# Side-chain requirements at a minibinder interface with a glyoxalase-family protein

The target is a glyoxalase/fosfomycin resistance/dioxygenase domain-containing protein from Bacteroidota: MTNDKLNIGPVSLKPFVPALDFELSKKFYQDIGFQLEWSDGNLAHLQTGTCGFLLQNYFVEDFANNMVLHLTVNRCEDLYKILKATISKYSFPVYLEEITMKEWGVRDFVFKDPSGVMWRVAEIKKENTI

The starting design is a 76-residue minibinder: SKKKYSIEVKEIPFEEGIKAFAIIITNKDNPKKKVVSVVFLLDYNNKKLSSEEIIKILEKMGEEALKSPYFVKLLQ

This is the structural model for those sequences.
Amino acid sequence: MTNDKLNIGPVSLKPFVPALDFELSKKFYQDIGFQLEWSDGNLAHLQTGTCGFLLQNYFVEDFANNMVLHLTVNRCEDLYKILKATISKYSFPVYLEEITMKEWGVRDFVFKDPSGVMWRVAEIKKENTI
Amino acid sequence: SKKKYSIEVKEIPFEEGIKAFAIIITNKDNPKKKVVSVVFLLDYNNKKLSSEEIIKILEKMGEEALKSPYFVKLLQ
């Protein structure tokens, strides 16, 4: 008897991320701390720790500019400072918001990659109790 | 020739103001070999894509990924 409710057994989850300029996007993500695991002309695997995604040489403006990725980090300042320094290396404006504390006790900020893909970066919430 | 891989895109119920979609690419010859992705889109402003348009874009992205030998190795 075939079980139609199979446990899918995920090993990893990697969003597809579009790119207007594929080589520029590959450089951008490496500059902010992702490692390029492999690439060909159409697809690149970018990874940091256990978090990764598949950058794709494909672009639809209304899709890319409405897409959102969420990344939880140990400290917002670590990635924020890298982004500030990285933005200064590029001749185009890169969208970067200031770190803010939310009323639910989490600090976060937003940036957009060169293709307009939004990332929300949130700091892991620390326990109030021991 | 017969297609070896399938691409399935499903809209997933999620929070108000956010659309979520699952992309499942399966090796038909070995159906336990699959890649799963999830994409979230903010569902606001004047530049809205319909769910049908988003599904077609994601299906195309899946088809393009299958052109990469590196990606296909994930399904072997």

The site combines exposed backbone with a largely hydrophobic surface. The binder's third strand pairs with target Asn66 and Val68, its first helix covers target Phe16, Tyr58 and Phe63, and the following loop and second helix reach target Trp38, Asp40 and Leu43.

All structures and outcomes here come from computation, not from measurement. Each design is made from, and compared with, the best so far, called the baseline. Residues belong to the binder unless assigned to the target.

## The aromatic surface and surrounding loops

Leu58→Tyr/Lys60→Arg yields a binder predicted to grip the target less firmly than the starting baseline. In the first helix, Leu58 rests against target Phe63 and Lys60 against target Tyr58. The variant cannot be placed reliably. Larger side chains may crowd these rings, although neither substitution is tested alone.

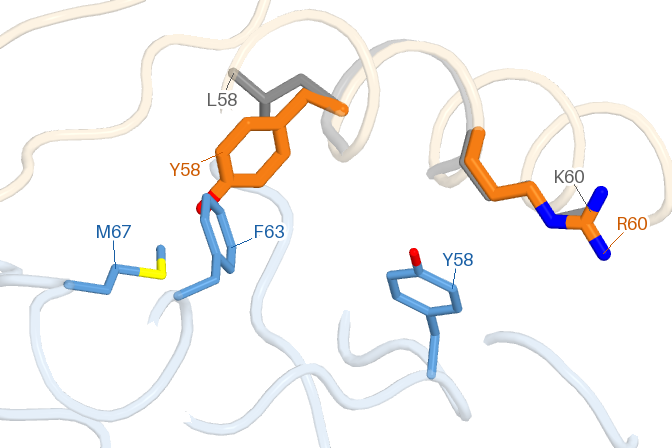
Leu58→Tyr/Lys60→Arg laid onto the earlier pose, with old side chains gray, new ones orange, and target Tyr58, Phe63 and Met67 blue. In every panel, a dashed line is a polar contact in that particular model; the description keeps to bonds found in a majority of the models.

If Leu41→Ala/Phe71→Trp is introduced, binding is expected to suffer. Leu41, on the third strand, meets target Phe63 and Asn66, while Phe71, in the second helix, meets target Phe16, Leu43 and Leu54. No dependable arrangement emerges. Alanine may leave a gap, or tryptophan may overfill the space phenylalanine occupies.

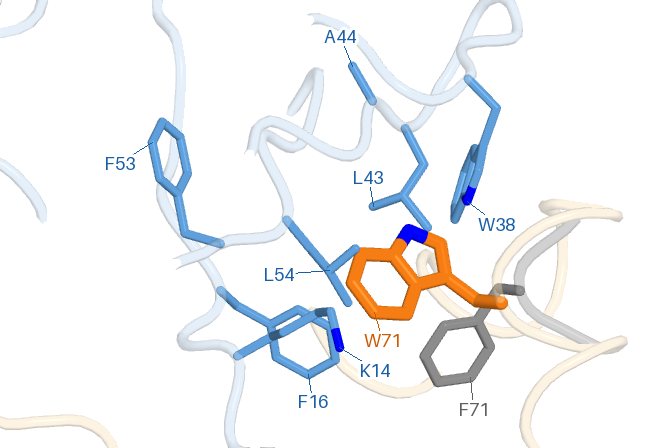
Phe71→Trp laid onto the earlier pose, near target Phe16, Trp38, Leu43 and Leu54.

For Met61→Glu/Ser68→Leu, predicted affinity is diminished. Met61 reaches from the first helix to target Phe16, Pro18, Gln56, Tyr58 and Phe63, and loop residue Ser68 hydrogen-bonds to target Asp40. The new contacts are uncertain, but burying a charge among aromatic rings and removing the serine hydroxyl are both plausible costs.

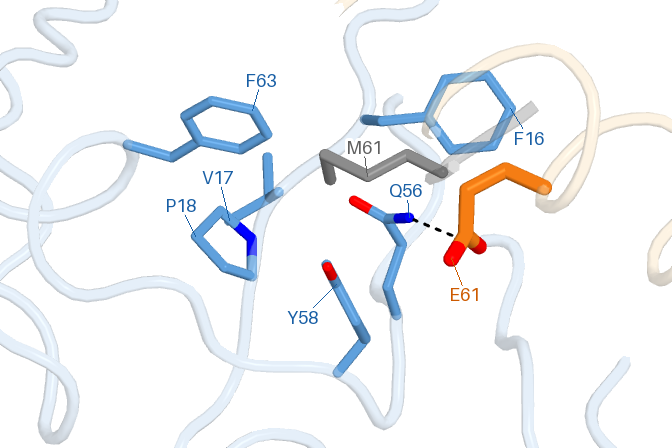
Met61→Glu among target Phe16, Pro18, Gln56, Tyr58 and Phe63.

Lys32→Asn/Tyr44→Lys gives a binder modelled to hold the target more firmly. Both positions lie in loops and lack persistent target contacts before and after, so the contacts do not explain the gain. Both substitutions enter the baseline.

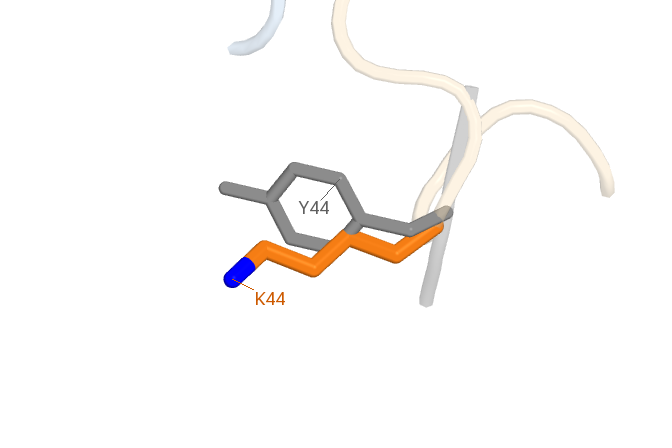
Tyr44→Lys, with no target residue close enough to be drawn.

With Met61→Leu, the computed verdict is severe impairment. Methionine's contacts around target Phe16, Tyr58 and Phe63 give way to an unresolved binding mode. Both residues are hydrophobic, so shape is the likelier cause: leucine branches at its γ carbon and may not fit where a slender chain does.

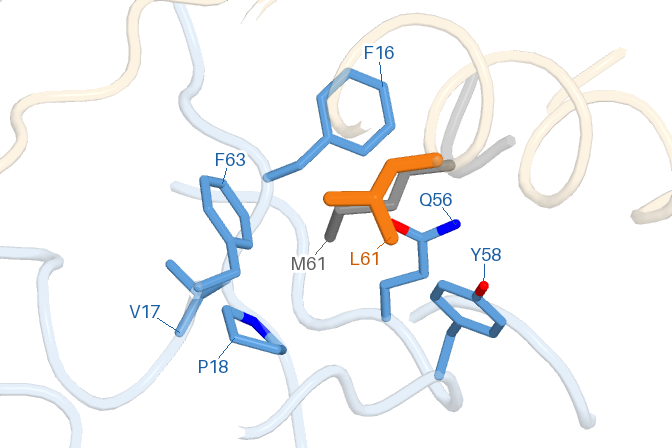
Met61→Leu beside target Phe16, Pro18, Tyr58 and Phe63.

Under Lys60→Met/Ser68→Ala, expected affinity falls below the baseline. Met60 still lies against target Tyr58 and Ala68 against target Leu43, but the hydrogen bond to target Asp40 disappears. That loss may outweigh a new backbone bond between Val36 and target Ser12, though the effect of Met60 cannot be separated.

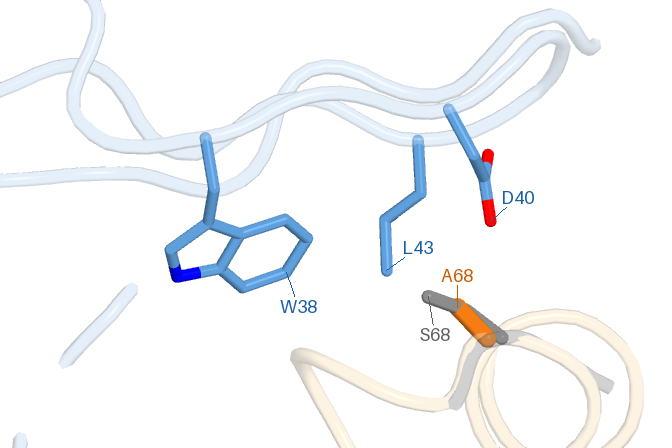
Ser68→Ala with target Trp38, Asp40 and Leu43.

Met61→Gln/Tyr70→Glu produces a firmer predicted grip, and both substitutions are carried forward. Gln61 keeps methionine's contacts except target Pro18, and retains the backbone hydrogen bond to target Gln56. In the second helix, Glu70 stays on target Trp38 but loses tyrosine's contact with target Ser39. Elsewhere, Leu41 reaches target Met67 and Glu64 gains a backbone hydrogen bond to target Asn42. This comparison alone credits neither substitution.

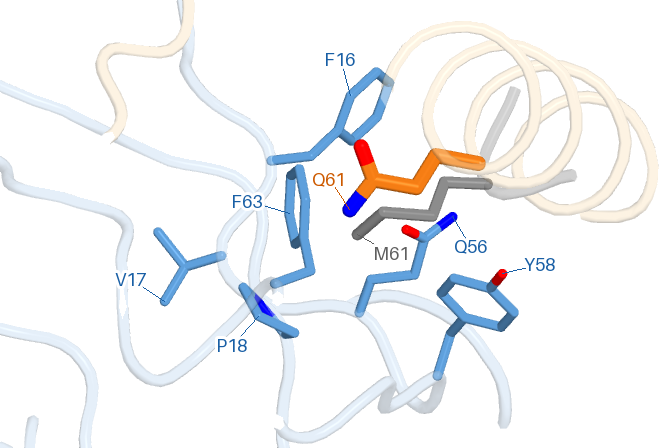
Met61→Gln among target Phe16, Pro18, Gln56, Tyr58 and Phe63.

## The pairing strand and adjacent helices

If Ser37→Val is introduced, modelled binding is greatly impaired. From the third strand, Ser37 hydrogen-bonds to the backbone of target Lys14 and Phe16, whereas the variant has no reliable placement. Valine has no hydroxyl and adds bulk, probably leaving those backbone groups covered but without a partner.

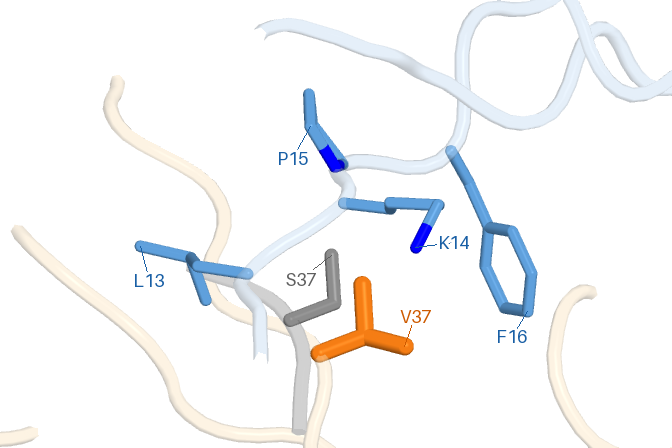
Ser37→Val alongside target Leu13, Lys14, Pro15 and Phe16.

For Gln61→Leu/Glu70→Ser, computed affinity drops sharply. The baseline's contacts, from Gln61 to the aromatic surface and from Glu70 to target Trp38, have no trustworthy counterparts in the variant. Ser70 may contribute, but the result agrees with the earlier effect of leucine alone at position 61.

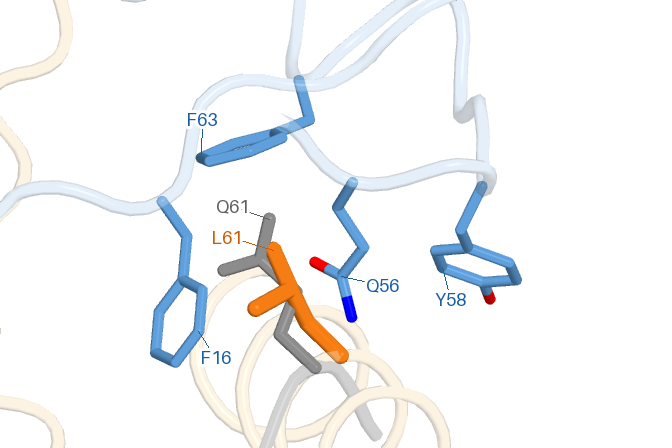
Gln61→Leu with target Phe16, Gln56, Tyr58 and Phe63.

Leu42→Phe/Glu70→Tyr yields a binder expected to hold less firmly. Like leucine, strand residue Phe42 pairs with the backbone of target Asn66 and touches target Val68 and Met118, while Tyr70 remains on target Trp38. Asn45 gains a hydrogen bond to target Asn66 as Glu64 loses its bond to target Asn42. These small differences leave the decline unexplained.

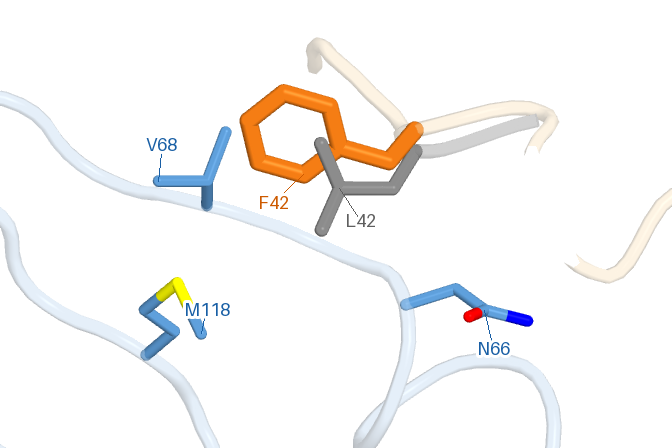
Leu42→Phe near target Asn66, Val68 and Met118.

When Leu42→Gly is introduced, the prediction is a large impairment. The variant cannot be positioned with confidence. Glycine removes the side chain covering target Val68 and Met118, and its flexibility may also loosen the strand where it pairs with target Asn66.

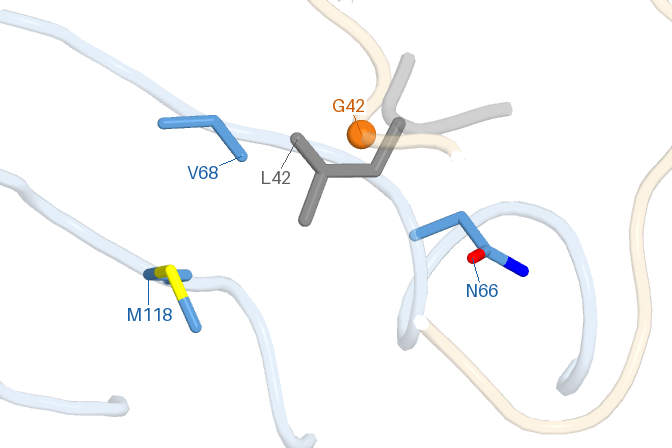
Leu42→Gly near target Asn66, Val68 and Met118.

With Lys34→Leu, modelled affinity is reduced. Early in the third strand, lysine only grazes target Ile8, and leucine is similarly marginal against target Val11 and Ser12. Asn45 gains a hydrogen bond to target Asn66, so the contacts offer no clear reason for the loss.

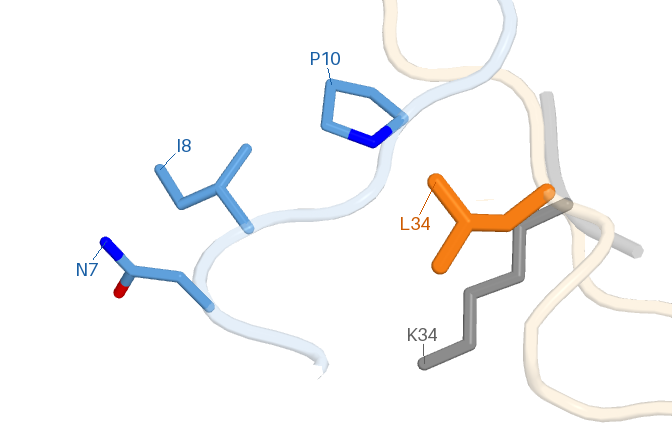
Lys34→Leu with target Asn7, Ile8 and Pro10.

## The first helix and the strand's flanks

Glu64→Leu gives a binder predicted to grip far more firmly, and it becomes the baseline. This first-helix position exchanges a backbone hydrogen bond to target Asn42 for contact with target Tyr58. A nonpolar side chain plausibly suits that ring better than a carboxylate, and leucine is also well suited to a helix.

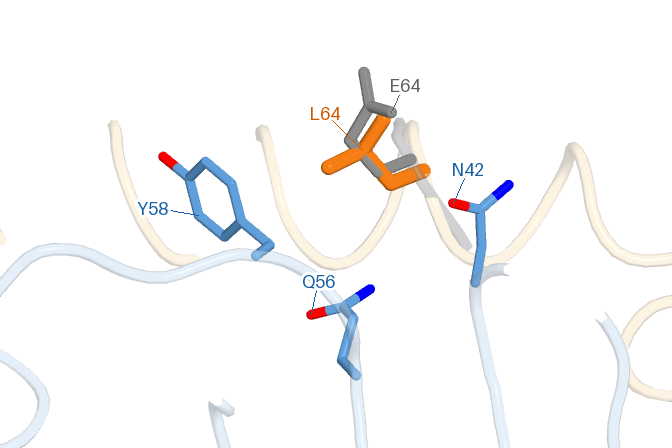
Glu64→Leu beside target Asn42, Gln56 and Tyr58.

If Leu42→Arg is introduced, computed binding is essentially unchanged, and the baseline keeps leucine. Arginine preserves the pairing with target Asn66 and the contact with target Val68, while reaching target Met118 and hydrogen-bonding to the backbone of target Asn65. Lys47 also forms a salt bridge with target Asp62. Arginine's aliphatic stem apparently stands in for leucine, while repulsion from nearby target Lys112 may cancel the gains.

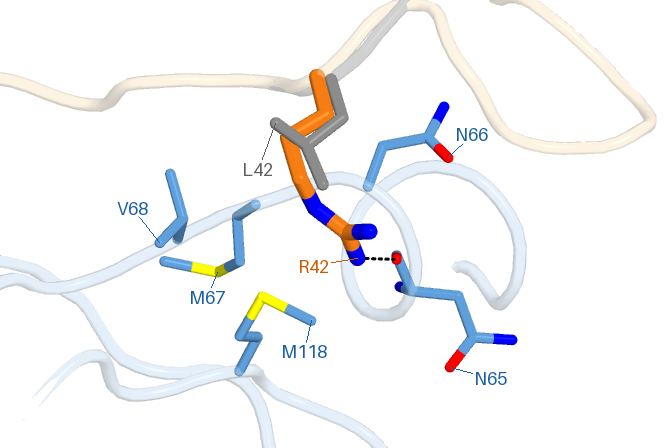
Leu42→Arg with target Asn65, Asn66, Val68 and Met118.

For the reversion Gln61→Met, predicted affinity is diminished. Methionine recovers the contact with target Pro18, but Leu41 loses target Met67. This design isolates a preference for glutamine, perhaps because its neutral amide suits a partly polar recess beside target Gln56. Touching more residues at one position need not improve the interface.

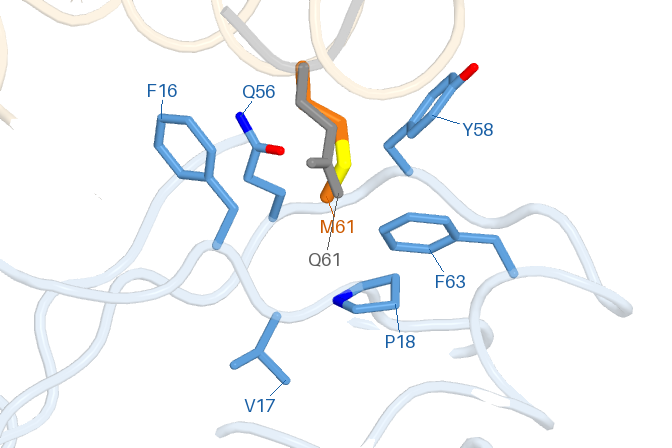
Gln61→Met among target Phe16, Pro18, Gln56, Tyr58 and Phe63.

Ile57→Tyr/Gln61→Ile produces a much weaker modelled grip. In the first helix, Tyr57 keeps target Val60 and Phe63 and adds target Tyr58. However, position 61 and Leu58 both lose target Phe63, which Ile54 now touches, and Val39 loses target Met67. The bulky ring, the β-branched isoleucine or both may shift how the helix sits.

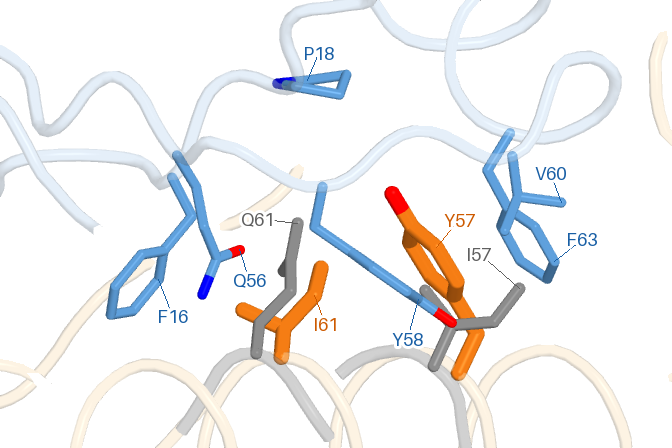
Ile57→Tyr/Gln61→Ile with target Phe16, Tyr58, Val60 and Phe63.

With Asn32→Tyr/Leu49→His, the expected verdict is severe impairment. Of these loop residues, Asn32 only brushes target Pro10, whereas Leu49 lies against target Asp62 and Phe63. The variant's placement is uncertain. Poorer nonpolar cover for target Phe63 is a reasonable explanation, but an effect of Tyr32 cannot be excluded.

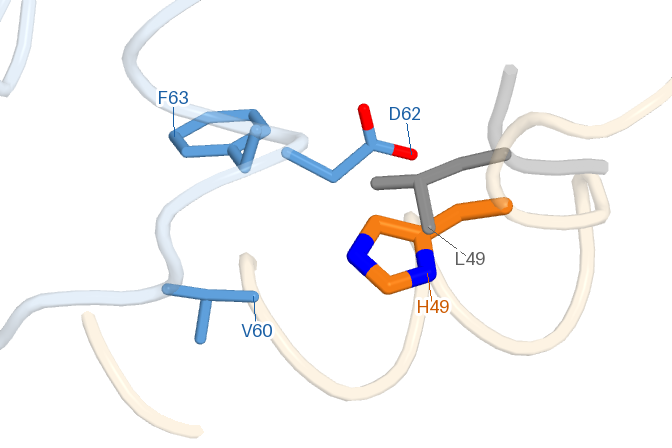
Leu49→His near target Val60, Asp62 and Phe63.

Under Val36→Gly/Leu41→Glu, computed affinity falls far below the baseline. Gly36 loses valine's contacts with target Val11 and Leu13 and its pairing with target Ser12, keeping only the backbone bond to target Lys14. Glu41 leaves target Phe63 and Met67 and scarcely reaches target Asn66. The backbone bonds from Phe40 and Leu42 also disappear, and Gln61 loses target Phe63. Strand pairing thus seems to depend on one or both of these hydrophobic side chains.

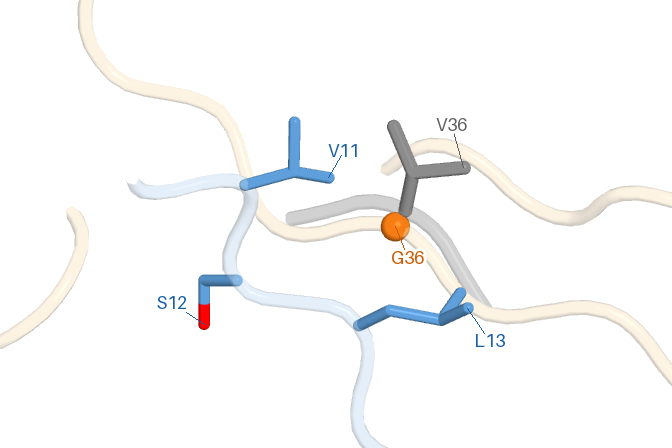
Val36→Gly alongside target Val11, Ser12 and Leu13.

## The interface as a whole

The best design carries Lys32→Asn/Tyr44→Lys/Met61→Gln/Glu64→Leu/Tyr70→Glu and is predicted to bind far better than the starting design, with a confidently modelled interface: SKKKYSIEVKEIPFEEGIKAFAIIITNKDNPNKKVVSVVFLLDKNNKKLSSEEIIKILEKQGELALKSPEFVKLLQ

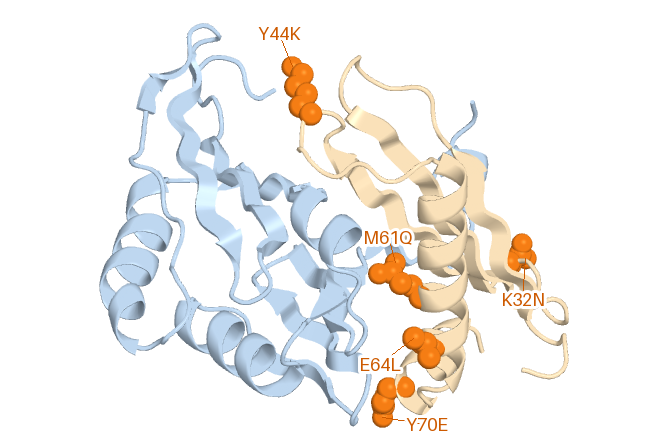
The final complex, with the target pale blue, the binder pale orange and side chains that differ from the start as orange spheres.

The predictions favor a binder strand that pairs with the backbone of target Ser12 and Lys14 at one end and target Asn66 and Val68 at the other. Along it, they favor a small hydrogen-bonding serine at 37 and a substantial aliphatic segment at 42, supplied by leucine or arginine. Hydrophobic Val36 and Leu41 also appear important, although the evidence comes from paired substitutions.

Over target Phe16, Tyr58 and Phe63, the best-supported preferences are leucine at 64 and a neutral side chain without early branching at 61, glutamine ahead of methionine. Nonpolar Leu49, Ile57, Leu58 and Phe71 complete the cover, and Ser68 bonds to target Asp40, though none of these is tested alone.

The predictions disfavor valine at 37, glycine in the pairing strand, and leucine at 34 or 61. Less conclusively, they argue against carboxylates at 41 or 61, isoleucine at 61, and larger aromatic side chains at 57, 58 or 71.